Notes on a minibinder for a gamma-glutamylcyclotransferase family protein

Target, a gamma-glutamylcyclotransferase family protein from Sphaerotilaceae (possibly one domain of it): MSALIFTYGTLKAGFRNQHWNEGERVPGVFETLVPLPLYVIGPRHLPWLLELPGQGLRVQGELYRVDAAGLARMDELEQVDEPLWYRRAPLQVRGSDGRVWDCEVYFGCATRWAQEQVHLGPLAAYTQEHAAQRERALALGPTDSQKPRPPRRMHAEDGNSRD

Starting binder: MREEEREVEKIKEEIRAIFSEILELLRKLYNKGNEEVPEFSKEFLEILKAFAESDDSDLEQLRKVHSIAKRIEDKLKKAVKKN

All structures and binding outcomes here were predicted by computation, and none was measured.

Trial 1. L48K and F51L, in helix 2 of the binder: predicted binding far down against the template (the best design so far, here the starting one). L48 had rested against the target's A110 and W113, while F51 had only grazed the target's A114. The variant could not be placed reliably, so its contacts were unknown. A charged lysine would probably suit that nonpolar patch poorly, but the two swaps could not be judged separately. Both were dropped.

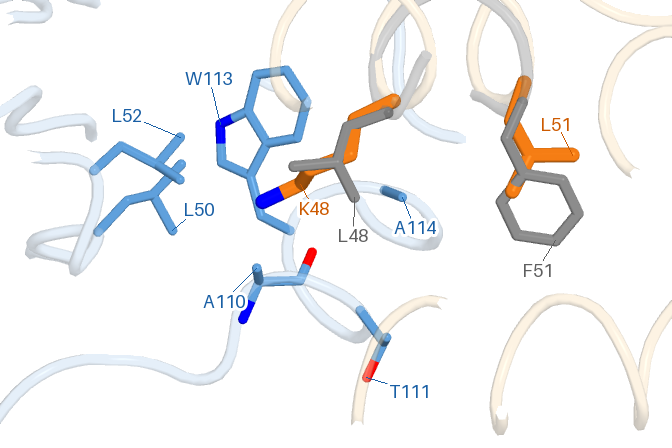
L48K and F51L laid onto the earlier design's pose near target A110, W113 and A114, with old side chains gray, new ones orange and target residues blue. Each close-up shows one of several predicted models, with close polar atoms joined by dashes; only those that persist from model to model count as bonds in the text.

Trial 2. P38A with L48I, both in helix 2, was expected to weaken binding greatly. The alanine kept the backbone hydrogen bond that P38 had made to the target's Q55. I48 stayed against the target's W113 but traded A110 for A114. Isoleucine branches closer to the backbone than leucine and may have fitted this surface less well, although the contact changes seemed small for such a loss and neither swap was isolated. The template stayed.

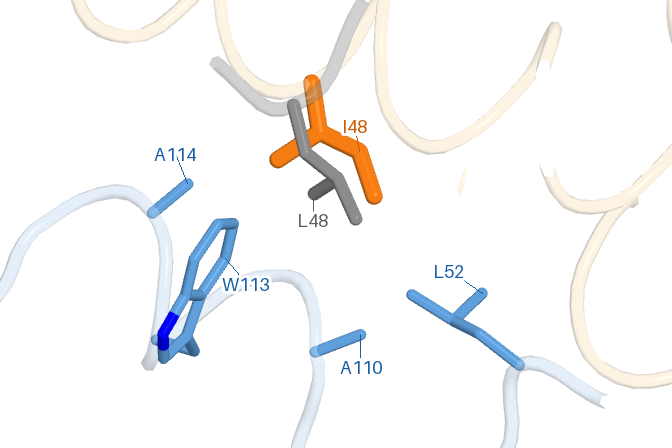
L48I beside target L52, A110, W113 and A114.

Trial 3. R27K in helix 1 and L45I in helix 2 left the binder's modelled hold on the target much looser. R27 had formed a salt bridge with the target's E51, while also lying against the like-charged R87 of the target. L45 had sat among the target's L52, Q55 and W113. Both swaps conserved the chemistry, yet no dependable arrangement of the complex emerged. Side-chain shape or reach might therefore have mattered at one or both sites. Neither swap was kept.

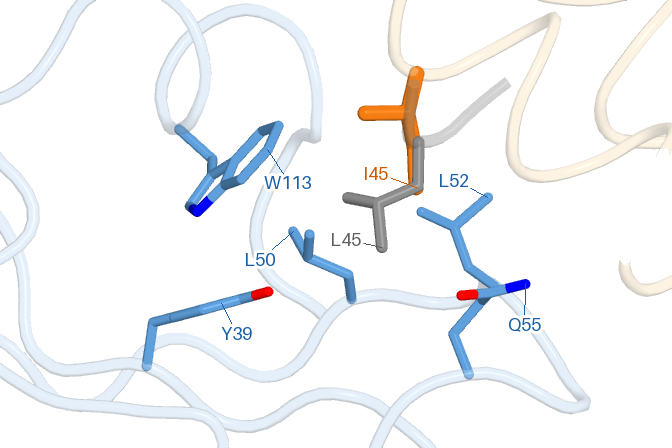
L45I among target Y39, L50, L52, Q55 and W113.

Trial 4. Against the target, the L45Q variant was predicted to perform far worse than the template. The leucine's contacts with the target's L52, Q55 and W113 gave way to an uncertain placement of the whole binder. Glutamine is of similar size but ends in a polar amide, which is costly to bury without hydrogen-bond partners. As a lone swap, it suggested that this helix 2 position needed a well-fitting hydrophobic side chain. L45 was retained.

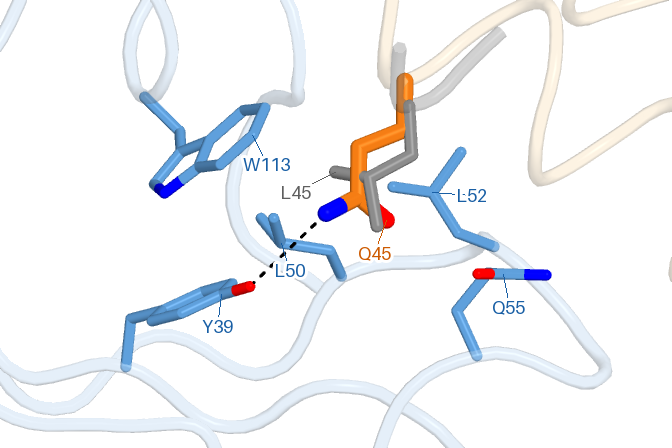
L45Q with target L50, L52, Q55 and W113 around it.

Trial 5. L26I with Y30W, both in helix 1, seemed to help predicted binding. Y30 had touched only P53 on the target, whereas W30 spread across the target's E51, P53, L91 and F107. Position 26 remained marginal, with leucine brushing the target's L52 and isoleucine brushing E51, L52 and P53. Elsewhere, the binder's L23 came against the target's A110, and the binder's S41 against P53. The broad indole ring, covering nonpolar surface that tyrosine had not reached, was the likelier source of the gain, though it was never tested alone. Both swaps went into the new template.

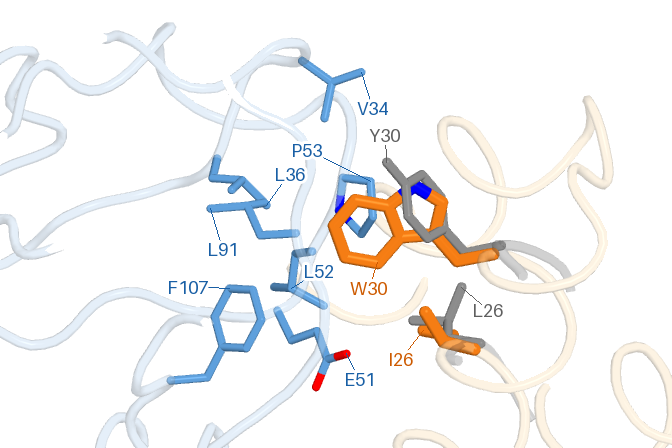
Y30W and L26I facing target E51, L52, P53, L91 and F107.

Trial 6. R27E in helix 1 and K42R in helix 2: computed binding sharply down against the template. R27 had lain against the target's E51 and R87, making its salt bridge to E51, and K42 had leaned on the target's Q55. The variant had no trustworthy position on the target. A glutamate at 27 would replace attraction to E51 with repulsion, which plausibly outweighed any benefit from the nearby R87. A contribution from K42R could not be excluded. The pair was discarded.

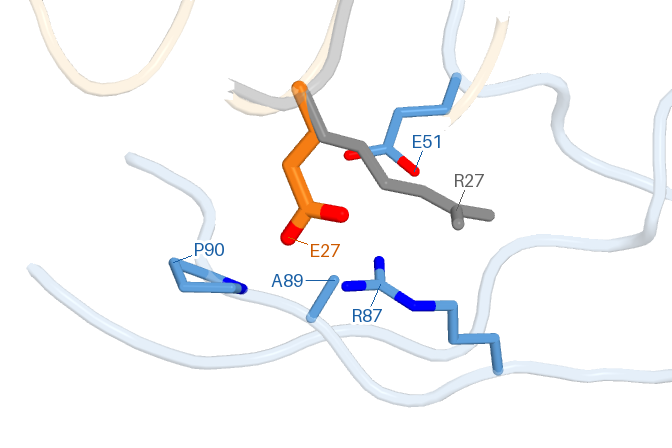
R27E laid onto the earlier design's pose, near target E51 and R87.

Trial 7. L45I, this time alone, was expected to weaken binding. I45 still met the target's L52 and W113 but no longer reached Q55. The binder's S41 also lost its packing against the target's P53, while the binder's L48 picked up the target's A114, hinting at a small shift of helix 2. Taken with L45Q, this suggested that the site needed the shape of leucine as well as its hydrophobicity. The template was unchanged.

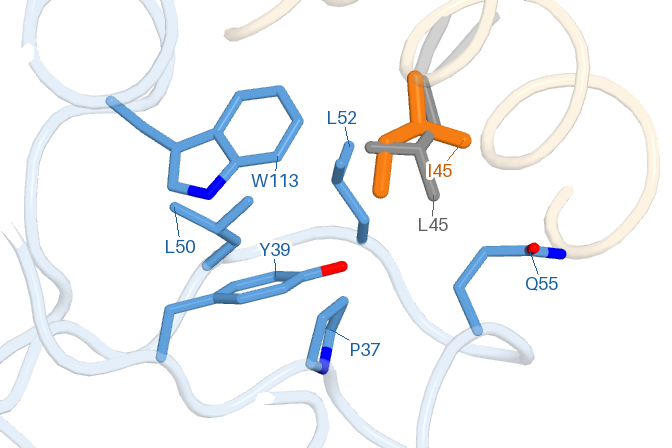
L45I next to target Y39, L52, Q55 and W113.

Trial 8. K42G left the binder's predicted hold about as it was. With the lysine side chain gone, this helix 2 position only skimmed the target's Q55. The binder's F19 gained contact with the target's T111 as the binder's R16 lost it, and the binder's P38 met the target's G54. The lysine's contact thus appeared dispensable. That pointed toward R27E as the main problem in trial 6, although deleting a side chain did not test whether a bulkier arginine would fit. K42G was not carried forward.

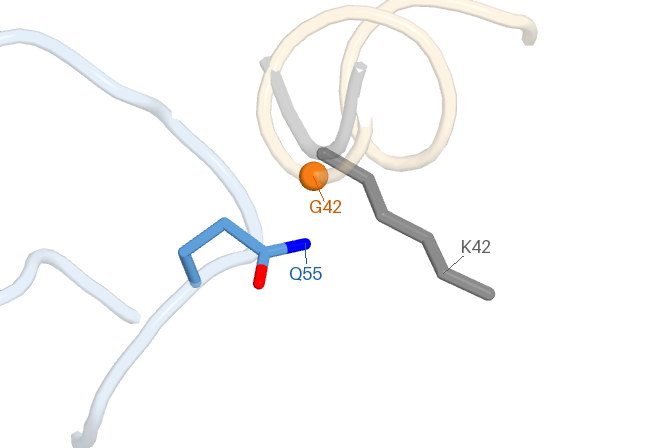
K42G opposite target Q55.

Trial 9. The variant with R27F in helix 1 and S41N in helix 2 performed far worse than the template in prediction. Phenylalanine could not replace the salt bridge from R27 to the target's E51. S41 had fitted against the target's L52 and P53 and hydrogen-bonded to the P53 backbone, a close setting that might not accommodate the larger asparagine. The modelled complex was too uncertain to show new contacts, and either swap could have been responsible. Both were set aside.

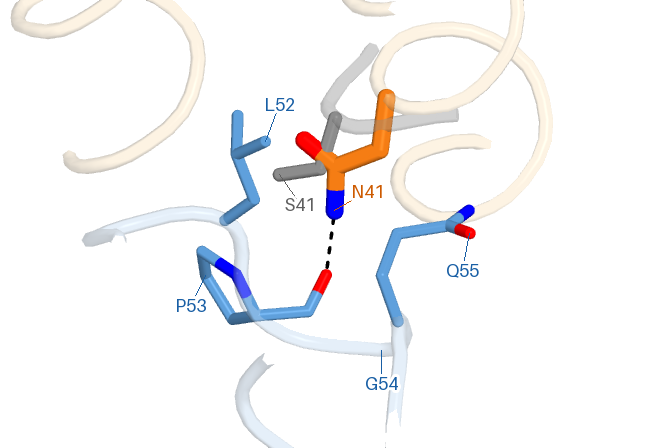
S41N beside the target loop residues L52, P53, G54 and Q55.

Trial 10. L23Q, in helix 1, appeared to help modelled binding. The leucine had touched the target's A110, whereas the glutamine made a hydrogen bond to the backbone of the target's E51. In addition, the binder's R16 formed a hydrogen bond to the target's Q115, and the binder's F44 regained contact with A110. The same swap had fared very differently at position 45, but here the amide found a polar partner, which probably helped anchor helix 1 to the target loop. This variant became the template.

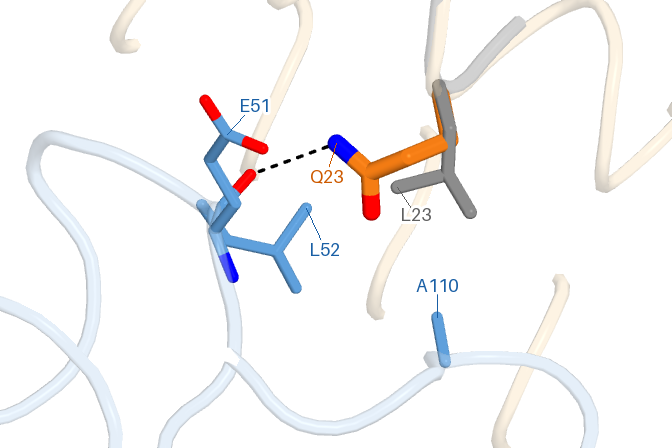
L23Q near target E51, L52 and A110.

Trial 11. R16T in helix 1 and A52Y in helix 2: predicted binding roughly flat against the template. T16 kept the contact with the target's T111 but lost the arginine's packing and hydrogen bond to the target's Q115. The binder's Y52 retained the alanine's contact with the target's A114, extended to Q117 and V118, and hydrogen-bonded to the V118 backbone. The binder's F51 also settled against A114. A loss at one site may have offset a gain at the other, or neither may have mattered much. The pair was not adopted.

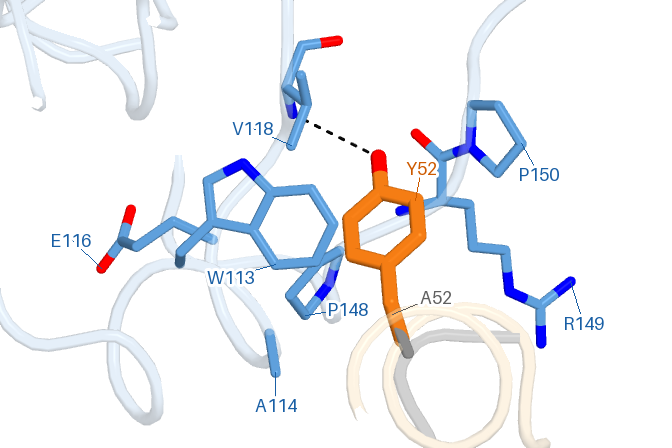
A52Y with target W113, A114, E116 and V118.

Trial 12. P38G, in helix 2, was expected to leave binding essentially as it was. The backbone hydrogen bond from P38 to the target's Q55 disappeared, and the glycine lay only lightly against the target's P53 and Q55. Meanwhile the binder's W30 added contacts with the target's V34 and L36, which may have compensated. Proline did not seem essential here, which made L48I the more likely cause of the drop in trial 2 without establishing it. The template kept P38.

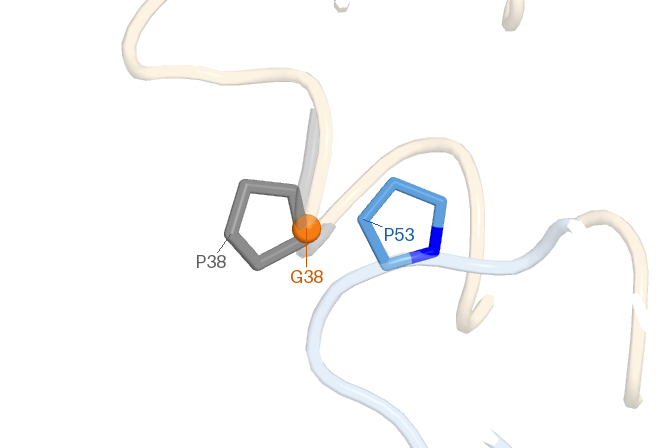
P38G near target P53, with the old binder laid onto the new pose.

Trial 13. Q23L in helix 1 and K78E in helix 3 left the binder's computed hold looser than the template's. Restoring leucine removed the hydrogen bond to the backbone of the target's E51 and gave no stable contact in return. The binder's F44 also came away from the target's A110. Position 78 had no lasting contact with the target as either lysine or glutamate. The result mirrored trial 10 and was most simply explained by the loss of Q23, though an indirect effect of K78E remained possible. Neither swap was kept.

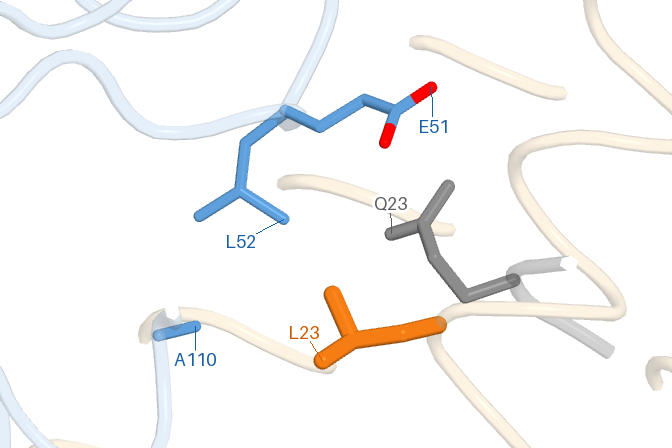
Q23L facing target E51, L52 and A110.

Trial 14. In prediction, the K49M variant performed on par with the template. Both side chains at this helix 2 position lay against the target's W113, and methionine also reached the target's R152. The lysine had probably met the ring through the hydrocarbon part of its side chain, a role methionine could fill equally well. Neither the charge nor the added contact appeared to count for much, and K49 stayed.

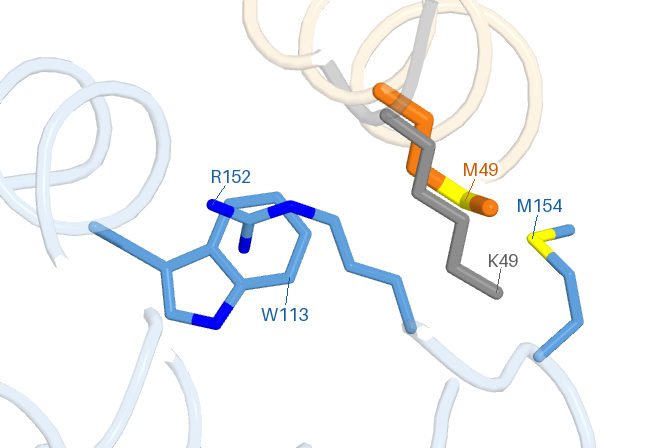
K49M alongside target W113, R152 and M154.

Trial 15. E3R in helix 1 with E35P in a binder loop seemed not to matter for predicted binding. Neither position made a persistent contact with the target before or after. Even a charge reversal and a stiffer loop residue were tolerated together, presumably because both lay outside the interface. The template was left as it was.

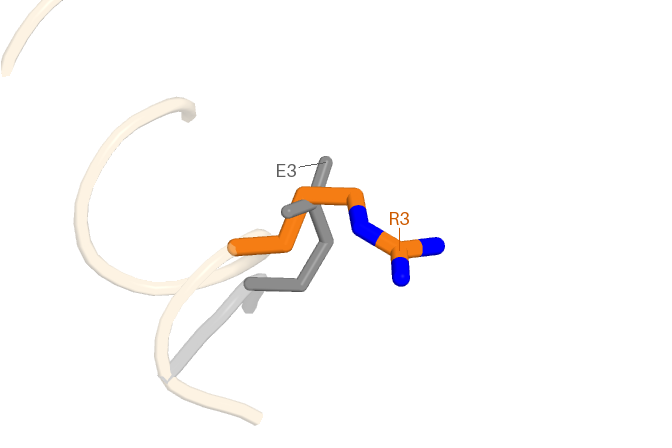
E3R, with no target residue close enough to be drawn.

The best design was the template from trial 10, carrying L23Q, L26I and Y30W. Its predicted binding was far better than that of the starting design, and its interface was modelled with confidence.

Final binder: MREEEREVEKIKEEIRAIFSEIQELIRKLWNKGNEEVPEFSKEFLEILKAFAESDDSDLEQLRKVHSIAKRIEDKLKKAVKKN

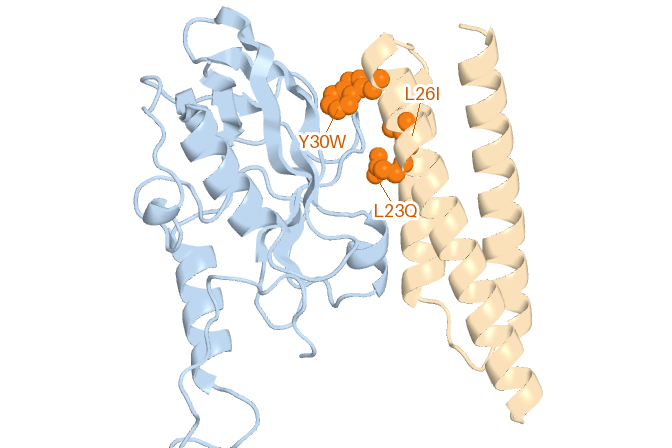
The whole final complex, with the target pale blue, the binder pale orange and the side chains that differ from the start as orange spheres.

The predictions favored a binder that engaged the target's E51 to Q55 loop and its A110 to Q115 helix together. On binder helix 1, they favored glutamine at 23 to hydrogen-bond with the E51 backbone, arginine at 27 to pair with the E51 side chain, and tryptophan at 30, introduced along with I26, to cover P53, L91 and F107. On helix 2, they favored leucine at 45 between the target's L52 and W113. The best design also kept F44 and L48 against the target's A110 region, and a small serine at 41 bonded to the P53 backbone. Binder positions 38, 42 and 49 tolerated the single swaps tried, and the paired swaps at 16 and 52 and at 3 and 35 brought no net change.

The predictions argued most directly against glutamine or isoleucine at binder position 45 and against leucine in place of Q23. Every variant that replaced R27, S41 or L48 also fared much worse, though always with a second swap present. Extra contacts at the rim did not improve predicted binding, and a polar swap helped where it found a hydrogen-bond partner.